The target was dihydrolipoamide acyltransferase from Actinomycetota, possibly a single domain of it.

Target sequence (residues cited without a prefix): MGTSDPPIDVRIPHSGLVEEAVVLEWLVDDGQVVEAGVRLVVIELEKINLEIESPASGRIVILVPASDTEVVVGTTIAQIYA

Starting antibody Fv (heavy chain H: and light chain L:, each numbered sequentially): VH: DVQLQESGPSLVKPSQTLSLTCSVTGDSVSLSAWSWIRKFPGNRLEYMGYVLSSGRTGYNPSLKSRISITRDTSKNQYYLDLNSVTTEDTATYYCANYLGEYWGQGTLVTVSA VL: DIVLTQSPATLSVTPGNSVSLSCRASQSVSTRLHWYQQKSHESPRLLIKAAKTAHSGIPSRFSGSGSGTDFTLSINSVETEDFGMYFCQQSYGKNRTFGGGTKLEIK

A model of the two together, with the target as the first chain:
Amino acid sequence: MGTSDPPIDVRIPHSGLVEEAVVLEWLVDDGQVVEAGVRLVVIELEKINLEIESPASGRIVILVPASDTEVVVGTTIAQIYA
Amino acid sequence: DVQLQESGPSLVKPSQTLSLTCSVTGDSVSLSAWSWIRKFPGNRLEYMGYVLSSGRTGYNPSLKSRISITRDTSKNQYYLDLNSVTTEDTATYYCANYLGEYWGQGTLVTVSA
Amino acid sequence: DIVLTQSPATLSVTPGNSVSLSCRASQSVSTRLHWYQQKSHESPRLLIKAAKTAHSGIPSRFSGSGSGTDFTLSINSVETEDFGMYFCQQSYGKNRTFGGGTKLEIK
């Protein structure tokens, strides 16, 4: 199988003892080419909203759409392909 | 600290194109998403449209044939063009980031013969 | 488009009293409903995002509640600086829309 570098995961960050978050709104389109530092998504964690920035440059694949559903902290919600 | 500032003419004649600039400091236009909003006399707000970090735009359907939102990332600016204006386009125009956390001061544009 | 109906259109209040402002959506917007304040000669100011989350720096007397179609902005112990217009705005649909506003004025 291919041996290129694996994609870079975009994960819901851990914050203290909080176990779940909500993906509120994506600020980019699925399949968009993003630069490192681009604001990707707003999540609700501990009753506050946080923006997650892209950790790398590449094409984003969104795995978890925005919804009312709680998602376990640490979940990969998107991947960046170089 | 993010700041936005609208600039452009305060008076535009009917049938002309209204062109406004938003200058952004404290953030990079290329790294985020940006919006134009207007307030009519009588305190009614209208969301006009946005541009995403990719350059893709979304426009209010009532304006779709007349509106264009563009960027110049080298100047850290984004723009509103509204074609074929009428007196009903008289409003205060605001630039803001997509999430509405930062707004310009607003600029009144009067459309009048 | 999703229509947001705000009520009342005008609310007169004596400073120190508490008020509630209503925003009703023509279809569910989930929790993607935001509240803005706009005082005379100022730009809009984000108060509450995603129905209930106060924006950074917003006084604790402001709170939001609701989901789906019915939303409320509450102001506990109104201060003189709070008078002005209040707008709800939804970001659930592709076309973001504002409510018609509630004017909060001194009684």

All structures and effects on binding described here were computational predictions, and none was measured.

## Variant 1: H:Leu99 and L:Thr53

Changing H:leucine 99 to tyrosine and L:threonine 53 to serine was likely a severe setback for predicted binding. In the reference, at this stage the starting design, H:Leu99 of CDR-H3 lay against Val42 and Glu51, and L:Thr53 of CDR-L2 against Ile48. The variant could not be placed reliably on the target. Either the bulky ring or the loss of threonine's methyl group could have disturbed the fit.

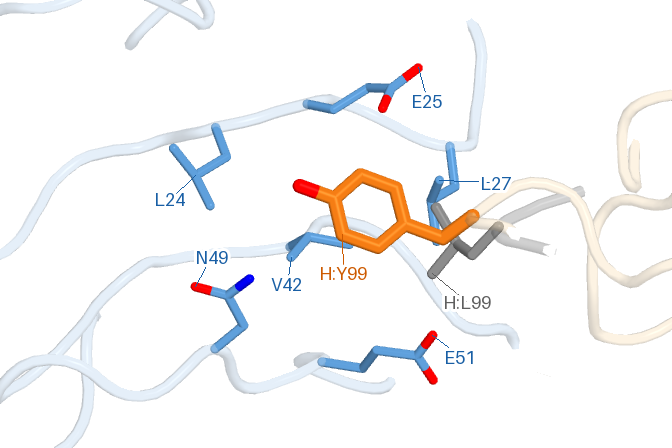
H:Leu99 to tyrosine near Val42 and Glu51, with the old side chain gray, the new one orange and target residues blue. The close-ups each come from a single predicted structure, whose polar contacts are dashed; the text counts only contacts that most of the models share.

## Variant 2: H:Leu31 and L:Thr53

Together, H:leucine 31 to valine and L:threonine 53 to proline badly hurt predicted binding. H:Leu31 of CDR-H1 had rested on Val38, its backbone hydrogen bonded to that of Arg39. No dependable complex emerged. Valine reaches less far and proline constrains the backbone, but their effects could not be separated.

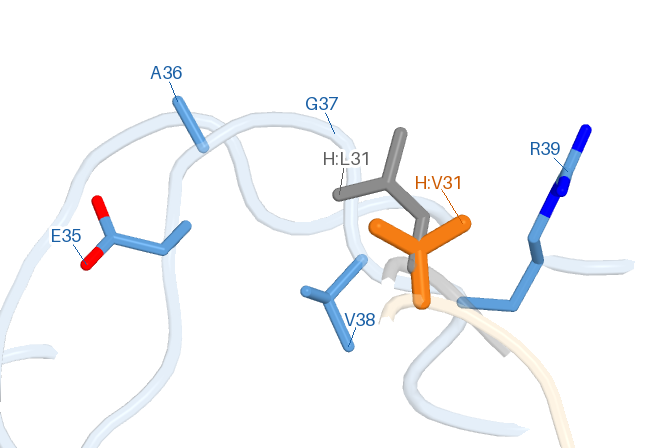
H:Leu31 to valine near Val38 and Arg39.

## Variant 3: H:Asp27

The model suggested that H:aspartate 27 to glycine left affinity far lower than before. This CDR-H1 residue had formed a salt bridge with Arg39, and without it the binding position became uncertain. The charge pair probably mattered, although glycine may also have loosened the loop.

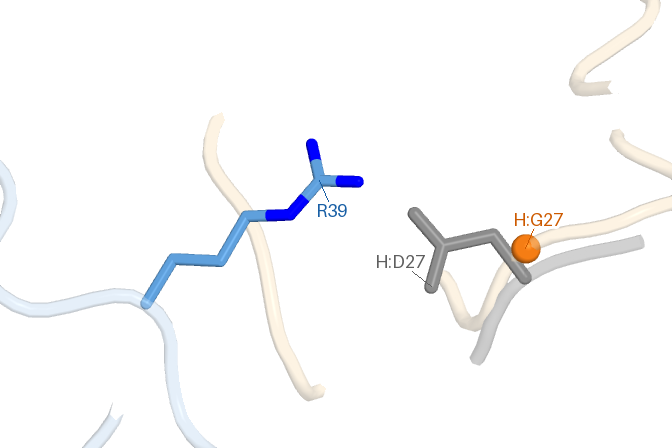
H:Asp27 to glycine near Arg39.

## Variant 4: H:Tyr98 and L:Arg32

With H:tyrosine 98 changed to phenylalanine and L:arginine 32 to glycine, the binder was expected to bind much less strongly. H:Tyr98 of CDR-H3 had lain against Glu25 and Leu27, hydrogen bonding to the former. L:Arg32 of CDR-L1 had paired with Asp68, rested on Leu24 and hydrogen bonded to the backbone of Val23, Leu24 and Ser67. The changes removed both a hydroxyl and this widely connected side chain, and no credible pose remained.

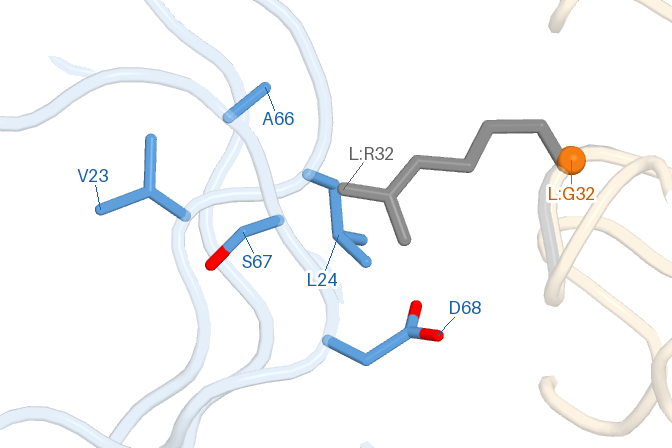
L:Arg32 to glycine, overlaid on the reference pose near Val23, Leu24, Ser67 and Asp68.

## Variant 5: H:Ser32 and L:Thr53

Judged against the reference, H:serine 32 to tryptophan with L:threonine 53 to arginine greatly diminished predicted binding. H:Ser32 of CDR-H1 had only grazed Arg39, while L:Thr53 sat against Ile48. The variant found no settled position, perhaps because one or both of the much larger side chains lacked room.

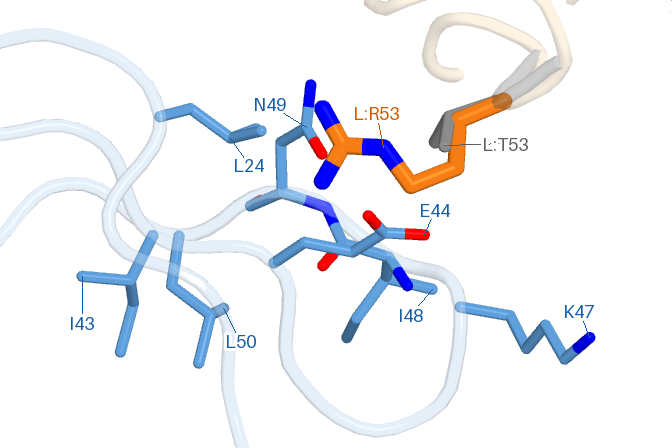
L:Thr53 to arginine, overlaid on the reference pose near Glu44, Lys47 and Ile48.

## Variant 6: L:Arg96

Changing L:arginine 96 to asparagine was predicted to be a major setback. The arginine, in CDR-L3, had formed a salt bridge with Glu25, which the shorter, neutral asparagine could not reproduce. The pose became unreliable, suggesting that Glu25 needed a positive partner here.

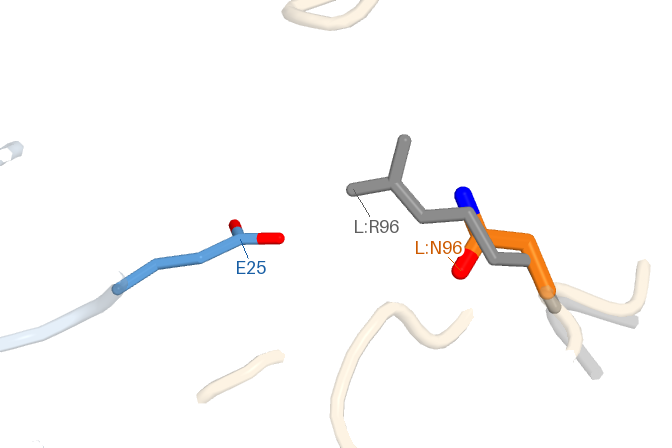
L:Arg96 to asparagine, overlaid on the reference pose near Glu25.

## Variant 7: H:Tyr98 and L:Arg32

Combining H:tyrosine 98 to phenylalanine with L:arginine 32 to phenylalanine sharply weakened modelled binding. A ring at L:32 supplied bulk but could neither pair with Asp68 nor donate hydrogen bonds to the target backbone, and no convincing complex formed. As in variant 4, the accompanying loss of the H:Tyr98 hydroxyl prevented firm attribution.

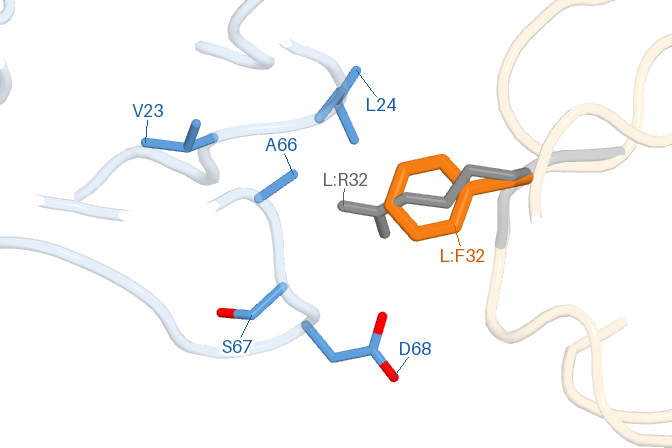
L:Arg32 to phenylalanine, overlaid on the reference pose near Leu24, Ser67 and Asp68.

## Variant 8: H:Tyr98

The model suggested that H:tyrosine 98 to alanine left affinity about where it was, and the reference was retained. Alanine kept no consistent contact with Glu25, Leu27 or any other target residue. Elsewhere, L:Thr31 settled against Asp68, and L:Arg32 lost its salt bridge to that residue. The tyrosine thus appeared dispensable, pointing indirectly to L:Arg32 as the costlier replacement in variants 4 and 7.

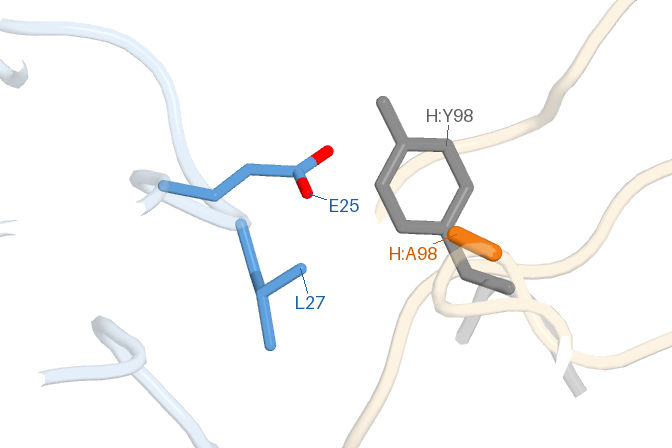
H:Tyr98 to alanine near Glu25 and Leu27.

## Variant 9: H:Ser54 and L:Arg32

With H:serine 54 changed to threonine and L:arginine 32 to glycine, the binder was predicted to bind far less strongly. H:Ser54 of CDR-H2 had lain against Gln32. The variant, which added a methyl group there and removed the arginine's hydrogen bonding groups, had no well-defined pose. Either change might have sufficed.

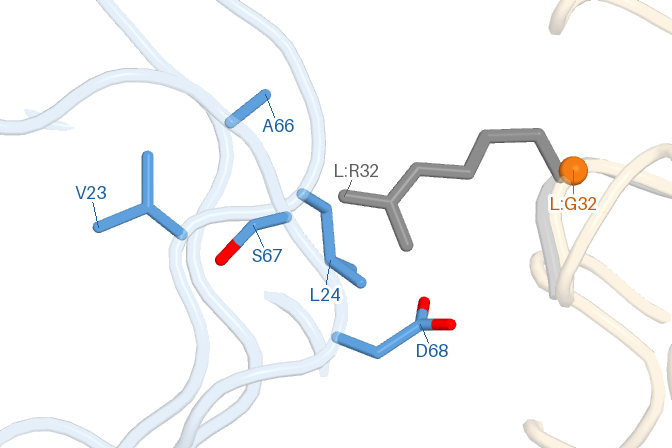
L:Arg32 to glycine, overlaid on the reference pose near Val23, Leu24, Ser67 and Asp68.

## Variant 10: L:Ser91

Relative to the reference, L:serine 91 to tyrosine conferred greatly diminished binding in the model. This CDR-L3 serine had made only marginal contact with Glu25. With tyrosine the placement was doubtful, possibly because the ring crowded the area where L:Arg96 met that glutamate.

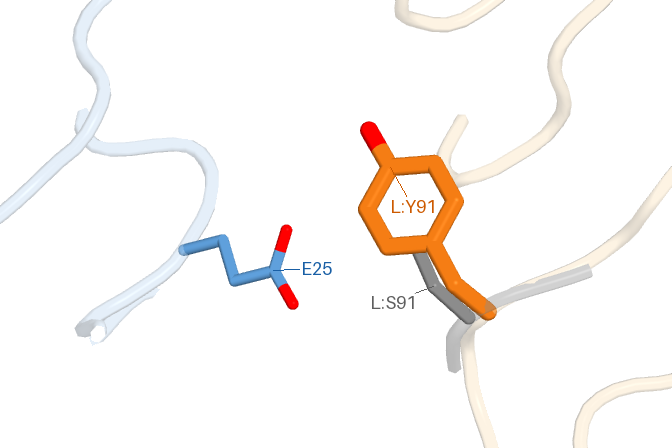
L:Ser91 to tyrosine near Glu25.

## Variant 11: H:Arg56 and L:Thr31

Changing H:arginine 56 to tyrosine and L:threonine 31 to tyrosine was likely a large setback for computed binding. H:Arg56 of CDR-H2 had lain along Asp29 in a salt bridge, and L:Thr31 of CDR-L1 had brushed Leu24 and Asp68. No trustworthy pose was obtained, which could have reflected the lost charge, the added bulk or both.

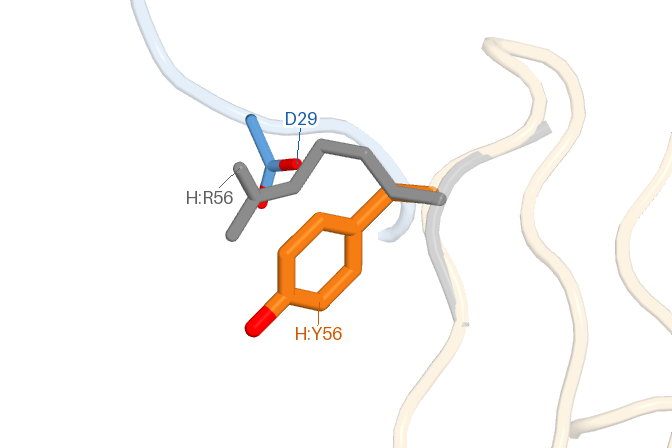
H:Arg56 to tyrosine, overlaid on the reference pose near Asp29.

## Variant 12: H:Ser54

On its own, the H:serine 54 to threonine change severely hurt predicted binding and left the pose unresolved. Threonine kept the hydroxyl, so its extra methyl group may have fitted poorly against Gln32 or altered the loop. Variant 9 therefore offered no independent evidence about L:Arg32.

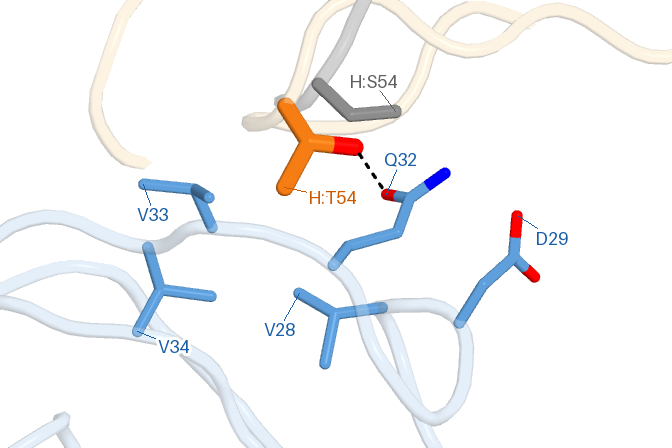
H:Ser54 to threonine near Asp29 and Gln32.

## Variant 13: H:Ser32

The model suggested that H:serine 32 to glycine left affinity much lower than before, with no reliable placement. Serine's faint contact with Arg39 did not explain so large an effect. It may instead have helped shape CDR-H1, which carried H:Asp27 and H:Leu31.

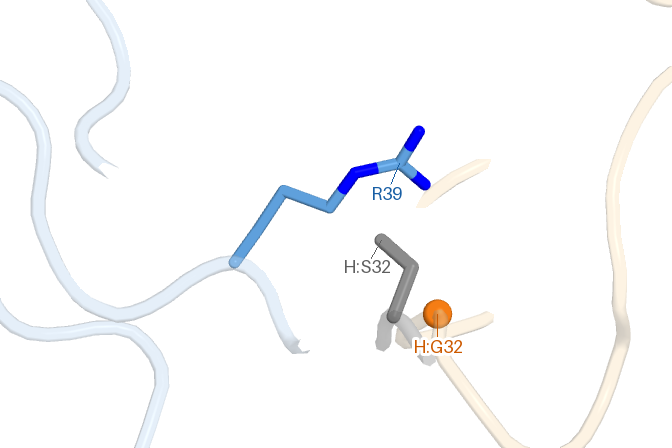
H:Ser32 to glycine, overlaid on the reference pose near Arg39.

## Variant 14: H:Leu99

With H:leucine 99 changed to isoleucine, the binder was expected to bind less strongly, a plain but smaller decline. The pose was again uncertain. Isoleucine is similarly hydrophobic but branches nearer the backbone, so the fit against Val42 and Glu51 probably depended on leucine's shape, consistent with variant 1.

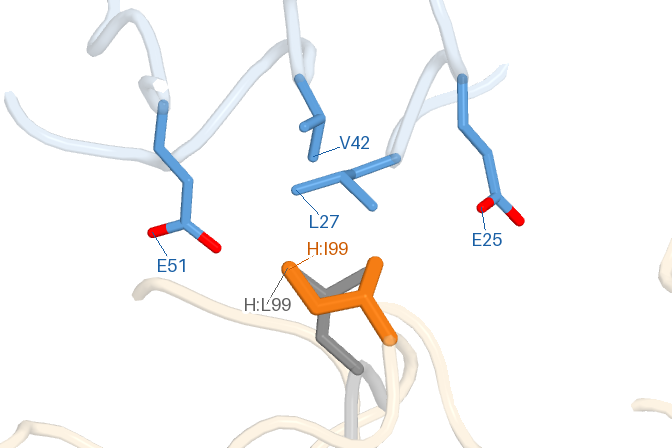
H:Leu99 to isoleucine near Val42 and Glu51.

## Variant 15: L:Thr31 and L:Gly93

Judged against the reference, L:threonine 31 to alanine with L:glycine 93 to serine improved predicted binding. L:Ala31 sat against Asp68, which threonine had only skimmed, while position L:93 in CDR-L3 had no lasting target contact before or after.

Elsewhere, L:Arg32 gained a salt bridge to Glu25, H:Leu99 met the same glutamate, and L:Thr53 met Glu44. The hydrogen bonds from H:Tyr98 to Glu25 and from L:Ser30 to Asp68 disappeared, as did the packing of L:Arg32 on Leu24. The smaller alanine may have allowed this reseating, but neither change was tested alone. Both were carried forward in the new reference.

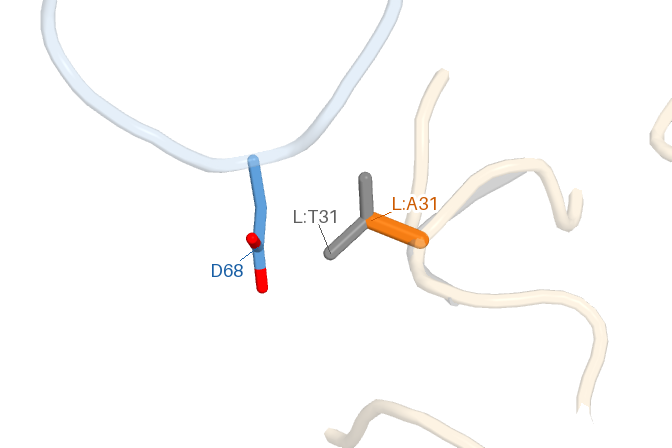
L:Thr31 to alanine near Asp68, with the earlier binder overlaid on the new pose.

## Variant 16: H:Glu101

Changing H:glutamate 101 to arginine was predicted to be a severe setback. This CDR-H3 glutamate lay near the like-charged Glu51, yet reversing its charge left no credible complex. The contacts did not account for this; arginine may have been too long, or glutamate may have supported the loop.

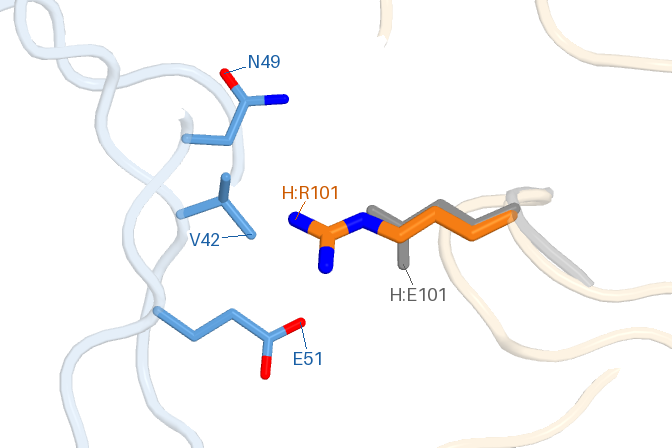
H:Glu101 to arginine, overlaid on the reference pose near Val42, Asn49 and Glu51.

## Variant 17: L:Asn95

The L:asparagine 95 to leucine change greatly helped predicted binding and was retained. Neither residue at this CDR-L3 position made sustained contact with the target. However, the adjacent L:Lys94 gained a salt bridge to Asp29, while H:Tyr98 and H:Leu99 no longer packed against Glu25, nor L:Ala31 against Asp68. Leucine probably acted indirectly, favoring a loop shape that presented the lysine.

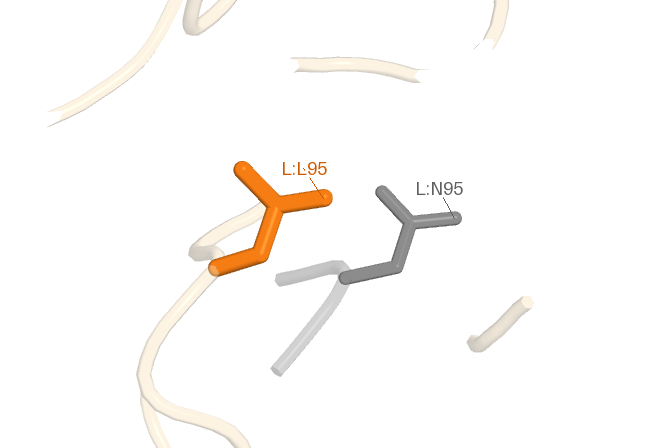
L:Asn95 to leucine, with no target residue close enough to be drawn.

## The resulting design

Variant 17 was the best design overall, carrying L:Ala31, L:Ser93 and L:Leu95. Its interface was modelled with confidence, and its predicted binding was far better than that of the starting design.

Final sequence: VH: DVQLQESGPSLVKPSQTLSLTCSVTGDSVSLSAWSWIRKFPGNRLEYMGYVLSSGRTGYNPSLKSRISITRDTSKNQYYLDLNSVTTEDTATYYCANYLGEYWGQGTLVTVSA VL: DIVLTQSPATLSVTPGNSVSLSCRASQSVSARLHWYQQKSHESPRLLIKAAKTAHSGIPSRFSGSGSGTDFTLSINSVETEDFGMYFCQQSYSKLRTFGGGTKLEIK

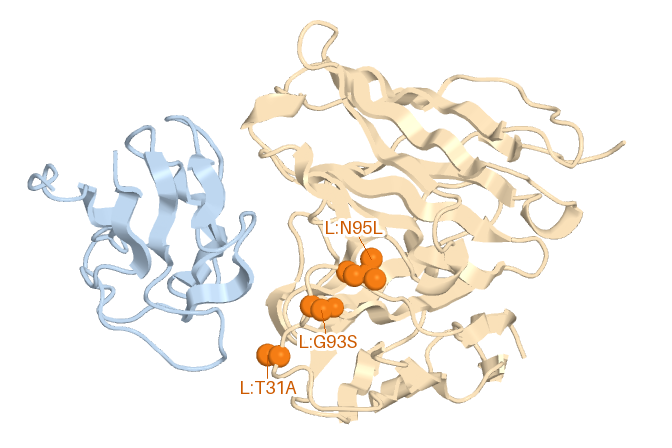
The final complex, with the target pale blue, the binder pale orange and side chains differing from the start as orange spheres.

## What the predictions favored

The predictions favored complementary charges: H:Asp27 opposite Arg39, L:Arg96 opposite Glu25, and H:Arg56 and L:Lys94 opposite Asp29, with the lysine also bonding to the Val28 backbone. The first two pairs had the support of single changes. Arginine also seemed preferable at L:32, where it ended up hydrogen bonded to the Ala66 backbone, although it was never replaced alone.

Leucines suited the hydrophobic patches, H:Leu31 on Val38 and H:Leu99 on Leu27 and Val42. Small residues suited the close approaches: H:Ser53 and H:Ser54 at Gln32, L:Ser91 and L:Thr53 hydrogen bonding to Glu25 and Glu44 respectively, and L:Ala31 bonding through its backbone to Asp68. Leucine was favored at L:95 despite lying off the interface, whereas the H:Tyr98 ring appeared dispensable in the starting design.

The changes to avoid, by these predictions, were removal of the charges facing Arg39 and Glu25, a bulky ring at L:91, glycine at H:32, arginine at H:101, and even conservative branching near the backbone at H:54 or H:99.